Researcher: The target is a Roadblock/LAMTOR2 domain-containing protein from an unclassified Thermococcus.

Target sequence: MGLLERIKQFLKTEKTEDEIRGFNEALTRRFGFTSYLYATSEGLPIMGTFEDYELLSAKIPEIVKILAELKPSDVYSIQIGDEVYTLARITSEVLMLGKGNKVLTQEEINELIQLSRSELGI

Starting minibinder sequence: SDKDADEAREELIDLIAEILAKQTGEINFRELFEGAREFVRRNYERFKREAKREGRPLTFKEQQVFKRMFTLLLILLENAKESEARQAARAQ

Backbone model:
Amino acid sequence: MGLLERIKQFLKTEKTEDEIRGFNEALTRRFGFTSYLYATSEGLPIMGTFEDYELLSAKIPEIVKILAELKPSDVYSIQIGDEVYTLARITSEVLMLGKGNKVLTQEEINELIQLSRSELGI
Amino acid sequence: SDKDADEAREELIDLIAEILAKQTGEINFRELFEGAREFVRRNYERFKREAKREGRPLTFKEQQVFKRMFTLLLILLENAKESEARQAARAQ
């Protein structure tokens, strides 16, 4: 199958609303996230449940840059009041931000990465 | 609209086909990425403006179409970086 046909097939693959709802429920059940987004490392929006997640996605590269100046990491946990924001690198090109109520363990981070890659098909 | 989203998808496929048809030799993933990125950005902004004008959010279908387009951009960029790394190694 040539490259053009592979791209056509990729672009025409869709998930149902039930499949997306199941993913959102899994993120809540397994990790406690009430909101999330995925963005490219360049700030392009991929998907999310934050209101105006596109604007927030555009800010992610600067947020990571600031945090990395303190200490480079693939995962950051940021507590703001009673909320804990997890900023995790899913792949070299994809970042995830989740709003929840707990700091994730390394095992939970590994599970999050696997679930995220499966959902995005990367 | 959902119909417009399907049309945008087909237009992106046509754009990619056009870019590929002009290439000779090895596939230039950087050129594909840059062309697709501009198309996706321009169309995403257009869909958002139309939804705002109509007082509605993007539909589920519209969101799905653009999600796949953005994910394609990630794949193209990764391939461009790999190809550029191979070219740099061969130039040594």

Modeller: Every structure and every effect on binding here is computed rather than measured.

Researcher: Is R41V in the binder a gain or a loss for binding?

Modeller: A predicted gain. On binder helix 2, arginine has no stable partner, whereas valine just grazes target L44. A small nonpolar side chain may be a better neighbour for that leucine than a long charged one. This candidate becomes the parent sequence, on which further edits are made.

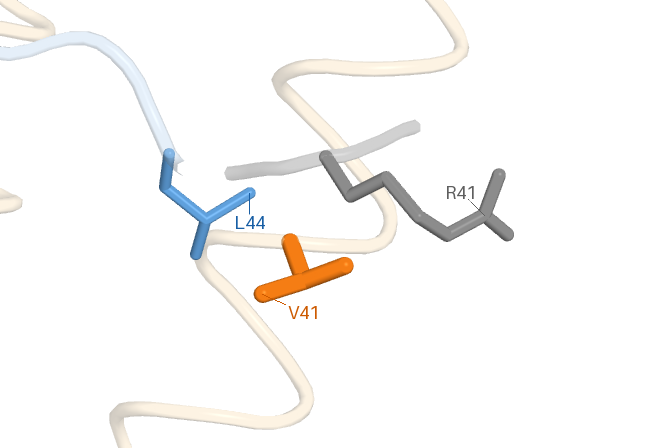
R41V beside target L44, with the old side chain gray, the new one orange and the target residue blue. These views use one predicted model apiece and draw its polar contacts as dashes; the text counts only contacts that most of the models share.

Researcher: Imagine the parent sequence with R9E/L20V. How does its affinity compare?

Modeller: Predicted affinity is far lower, and both edits are dropped. On binder helix 1, R9 lies against target L11 and K12 and forms a salt bridge with E14, while binder L20 covers target L3 and L4. The candidate cannot be placed reliably on the target, so its contacts are unknown. Charge repulsion, reduced hydrophobic packing or both could be responsible.

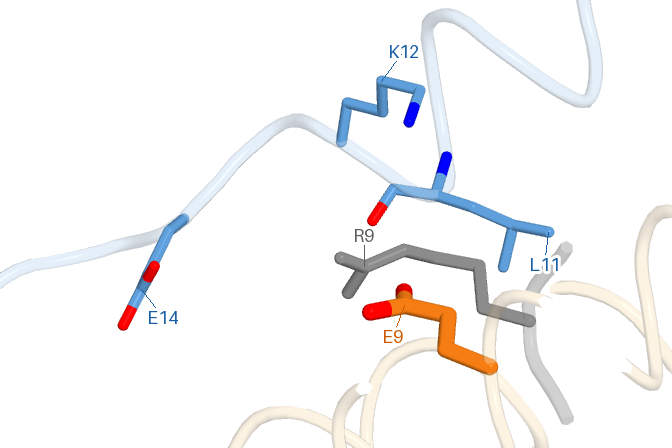
R9E with target L11, K12 and E14.

Researcher: Does F33Y bind more tightly or more loosely than the parent sequence?

Modeller: More tightly, by prediction. The helix 2 phenylalanine makes no lasting contact, but tyrosine hydrogen-bonds to target E42, so the added hydroxyl plausibly helps. Elsewhere, binder V41 settles against target L44, Y44 bonds to target E54, and R68 bonds to the backbone of target L120. F33Y is kept.

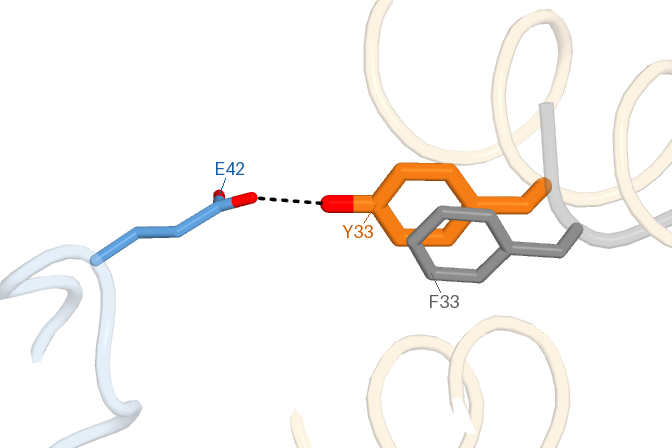
F33Y with target E42.

Researcher: Is R68H a gain or a loss?

Modeller: A predicted loss, so R68 stays. This helix 3 arginine hydrogen-bonds to the target backbone at F10 and L120 and rests against F10, L11 and T13. Histidine still meets F10 and L11, and bonds to the T13 backbone. However, binder K61, T71 and I75 lose packing with target E14, L120 and I122 respectively, and binder K67 approaches the like-charged target K15. The cost may come from these wider shifts.

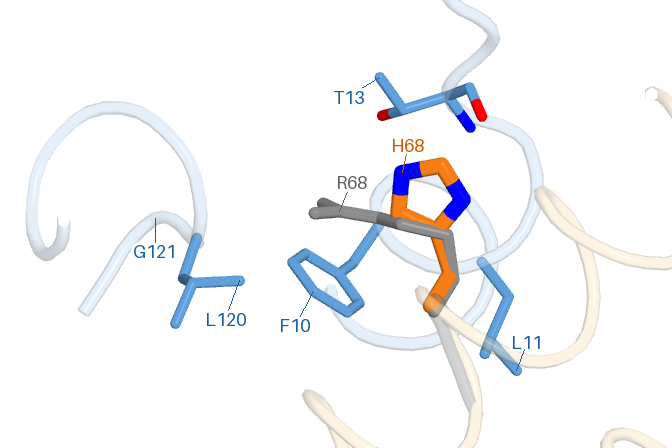
R68H with target F10, L11, T13, L120 and G121.

Researcher: Suppose only P57K is added. What happens to affinity?

Modeller: Computed affinity is roughly unchanged. The proline, in a binder loop, has no regular partner, and lysine forms a salt bridge with target E51. Binder R68 and T71 lose their links to target L120, though, as does I75 with target I122, which may cancel any benefit. The edit is left out.

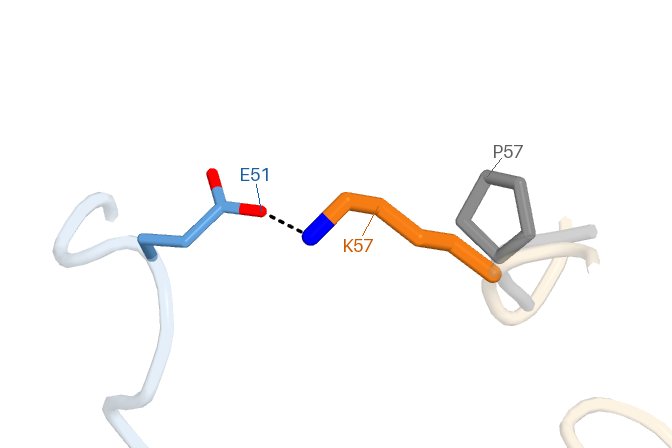
P57K with target E51.

Researcher: Does F60Y make binding tighter or looser?

Modeller: Looser, in the model. On helix 3, F60 nestles against target K15, T16, E17 and I20. Tyrosine hydrogen-bonds to the backbone of K15, T16 and E17 but retains packing only with E17. Those polar bonds apparently fail to repay the lost packing, so F60 stays.

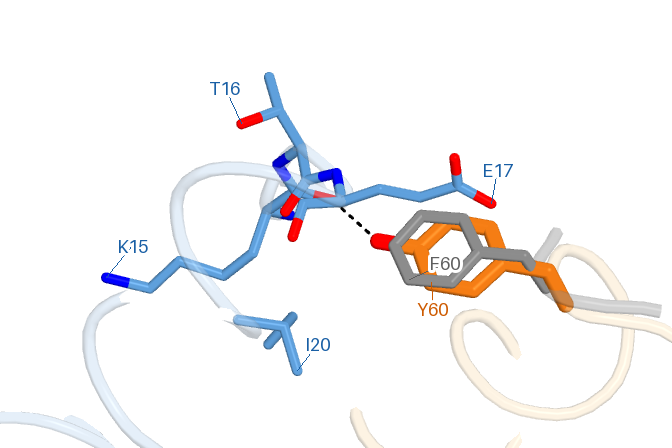
F60Y with target K15, T16, E17 and I20.

Researcher: Would you call R37K/K48Y a gain or a loss?

Modeller: A computed gain, and both helix 2 edits join the parent sequence. K37 preserves arginine's salt bridge with target E42. Y48 trades a salt bridge with target E54 for packing against it and a hydrogen bond to target D52, which also pairs with binder K52. Meanwhile, binder Y33 loses its bond to target E42, and binder R68 and T71 lose their links to target L120. The tyrosine changes more visibly, but neither edit can be credited alone.

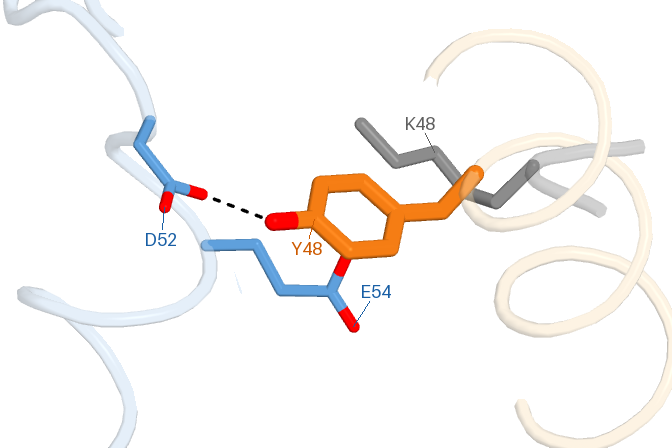
K48Y with target D52 and E54.

Researcher: Picture a candidate that differs only by E45R/E78N. Where does its affinity stand?

Modeller: It is expected to be lower. Binder E45 on helix 2 only brushes target E54, as E78 on helix 3 does target S92, and neither replacement holds a contact. Such faint interactions do not explain the decline. Neither edit is kept.

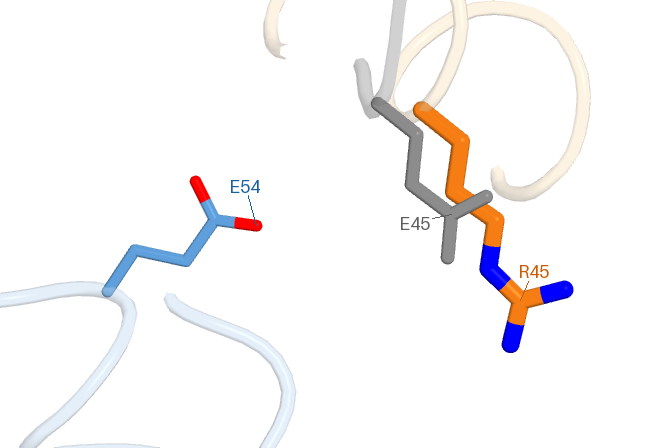
E45R with target E54.

Researcher: Does V41L/F60D hold the target more tightly or more loosely?

Modeller: Far more loosely, according to the prediction, so the parent sequence stands. Leucine at binder position 41 meets target L44, as valine does. Aspartate at 60 gives up the ring's packing with target K15, T16, E17 and I20 and puts a negative charge near E17. That looks the likelier cause, although the pairing leaves it unproven.

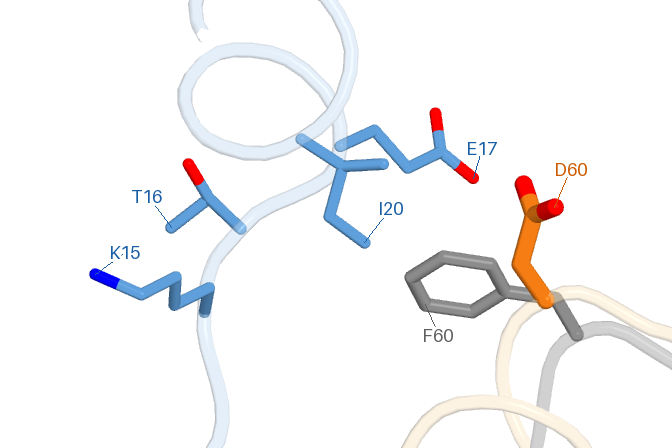
F60D with target K15, T16, E17 and I20.

Researcher: Does binding gain or lose from L74A?

Modeller: It is predicted to gain. On helix 3, leucine touches target T40, E93 and V94, while alanine reaches only E93. Yet binder Y33 regains its bond to target E42, R68 its bond to the target L120 backbone, and I75 its packing with target I122, although binder Y48 and K52 let go of target D52. Less bulk may allow the helix to seat better. L74A is carried forward.

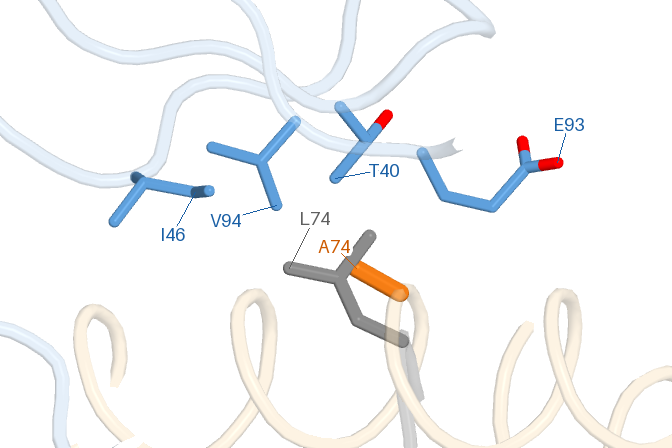
L74A with target T40, I46, E93 and V94.

Researcher: With Q64R as the only difference, how does affinity compare?

Modeller: Modelled affinity is comparable. Both side chains at this helix 3 position hydrogen-bond to the backbone of target K15. Arginine adds packing and a salt bridge with target E14, while binder F60 slips off target K15. The exchange seems to be even, and Q64 stays.

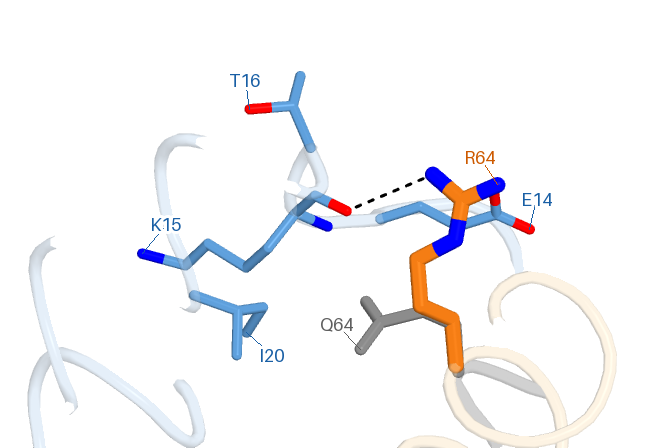
Q64R with target E14, K15, T16 and I20.

Researcher: Is the L77H candidate tighter or looser?

Modeller: Neither; it is predicted to bind about as well. Leucine on helix 3 lies against target E42 and E93, and histidine does too, adding a hydrogen bond to E93. That bond may merely replace one with water. The edit is not adopted.

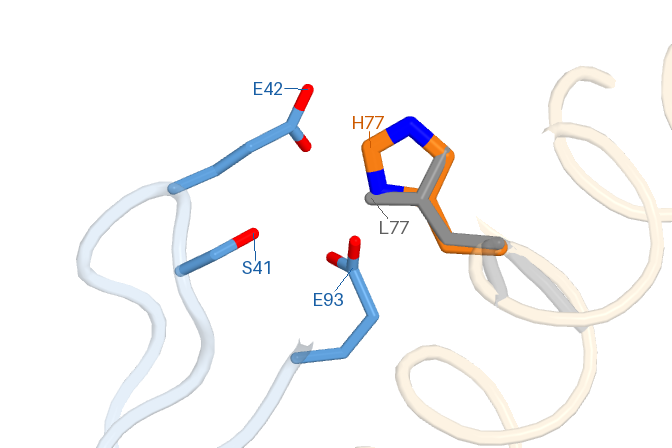
L77H with target S41, E42 and E93.

Researcher: Is R68P a gain or a loss, in your view?

Modeller: A wash, as computed, and R68 stays. Proline keeps the packing with target F10 and L11 but lacks arginine's backbone bonds to F10, T13 and L120. Binder R9 gains a bond to the target L11 backbone and binder M69 leans on that leucine, while binder E10 loses its salt bridge with target K12. Proline usually strains a helix, so this tolerance is surprising; the new contacts may compensate.

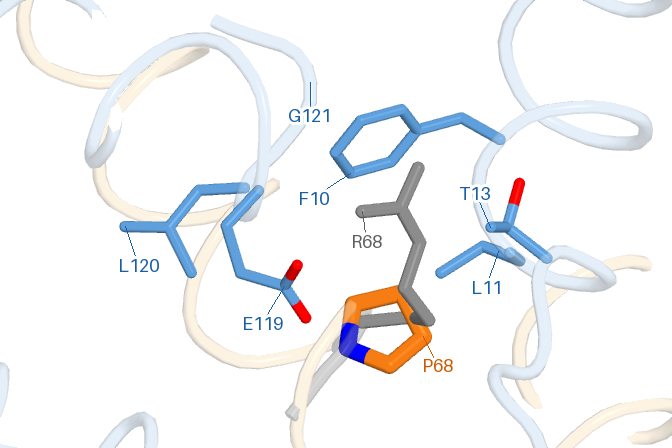
R68P with target F10, L11, T13, E119, L120 and G121.

Researcher: Imagine R68K/F70M on the parent sequence. How does affinity respond?

Modeller: It is expected to stay about level. Lysine retains packing with target F10 and L11 and backbone bonds to F10 and T13, though not L120. Methionine, also on helix 3, covers target L44, P45 and I46 as phenylalanine does, and binder F60 loses touch with target K15. Each edit largely preserves the local chemistry, which may explain the result. Neither is kept.

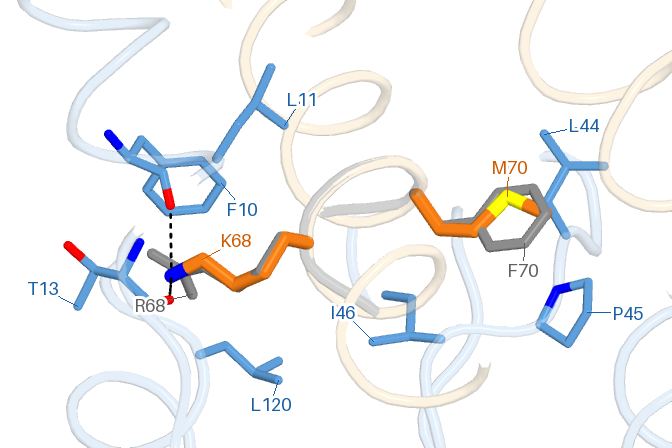
R68K/F70M with target F10, L11, T13, L44, P45, I46 and L120.

Researcher: Does K37A tighten or loosen binding?

Modeller: Neither, in the prediction. The helix 2 lysine forms a salt bridge with target E42 and touches L44, while alanine has no persistent contact. Those interactions therefore appear dispensable, but with no improvement the parent sequence keeps K37.

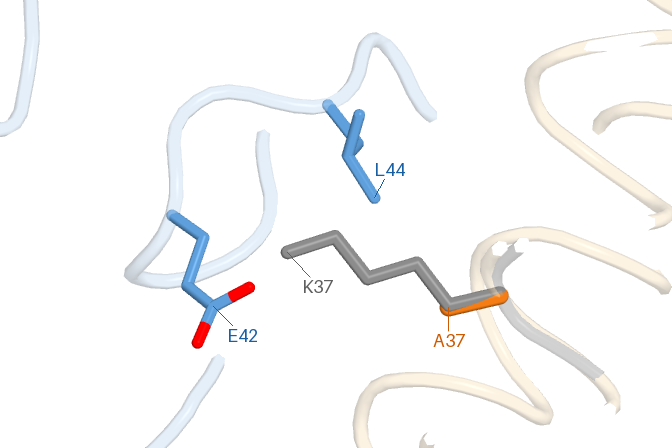
K37A with target E42 and L44.

Researcher: Is K3E a gain or a loss?

Modeller: A predicted wash. Neither lysine nor glutamate at this early helix 1 position engages the target, which probably explains why the charge matters so little. K3 stays.

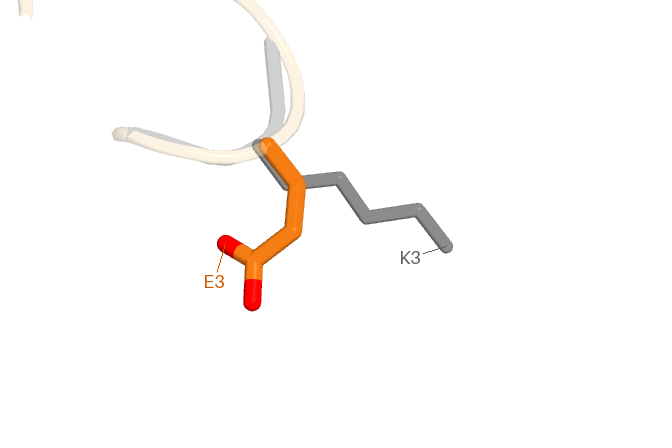
K3E, with no target residue near enough to be drawn.

Researcher: Suppose the candidate carries K37E/F70E. How does its affinity compare?

Modeller: Computed affinity is far lower, and both edits are rejected. Binder E37 loses lysine's salt bridge with target E42 and its contact with L44. Binder E70 still lies on target L44, P45 and I46, but now brings a charge to that nonpolar patch, and binder F60 parts from target K15. Since alanine is tolerated at 37, the missing bridge is an unlikely explanation. Burying a carboxylate at 70 is more plausible, though an acid at 37 could also contribute.

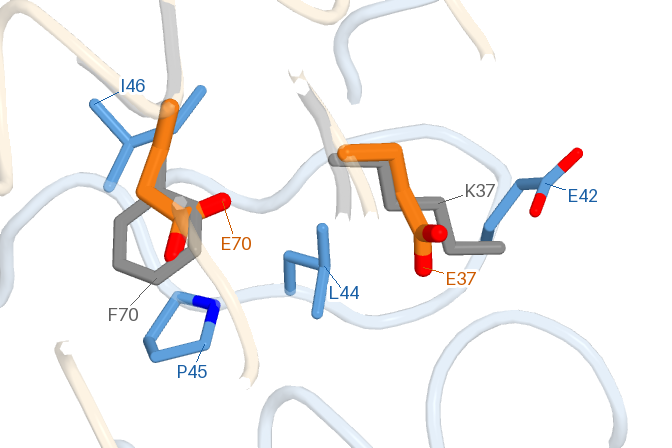
K37E/F70E with target E42, L44, P45 and I46.

Researcher: Which candidate is best overall?

Modeller: The one carrying F33Y/R37K/R41V/K48Y/L74A. It is predicted to bind far better than the start, and its interface is modelled with confidence.

Final sequence: SDKDADEAREELIDLIAEILAKQTGEINFRELYEGAKEFVVRNYERFYREAKREGRPLTFKEQQVFKRMFTLLAILLENAKESEARQAARAQ

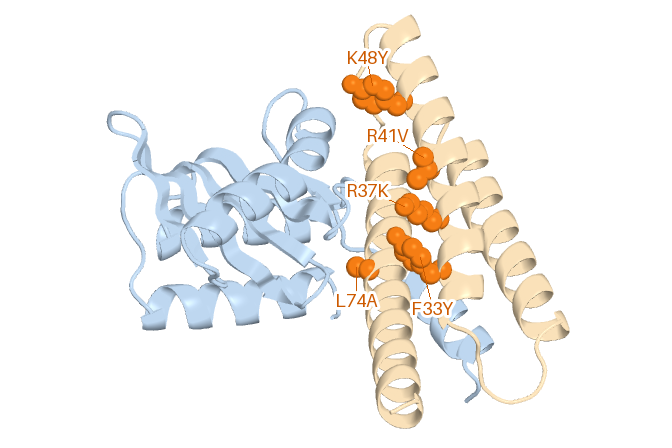
The whole final complex, with the target pale blue, the binder pale orange and the side chains that differ from the start as orange spheres.

Researcher: What does this target want from a binder?

Modeller: The predictions favor a hydrophobic face against target L3, L4, I7, F10 and L11, supplied by binder L12, I13, I16, L20, L72 and I75, with R9 pairing with target E14 alongside. That rests mostly on modelled contacts, since none of these residues is varied alone.

On helix 3, they favor phenylalanine at 60, a nonpolar side chain at 70 over target L44, P45 and I46, and a small alanine at 74. Position 68 covers target F10 and L11 and can apparently do without arginine's hydrogen bonds, although histidine fares worse in an earlier parent sequence. On helix 2, they favor valine at 41 beside target L44, tyrosine at 33 within reach of target E42, and Y48 against target E54, which is supported only together with R37K.

They disfavor tyrosine at 60, the pairs R9E/L20V and E45R/E78N, and the candidates with an acid at 60 or 70. Extra salt bridges or hydrogen bonds at 57, 64 and 77 bring no predicted benefit, so preserve the nonpolar packing and judge each polar addition by its effect on the whole interface.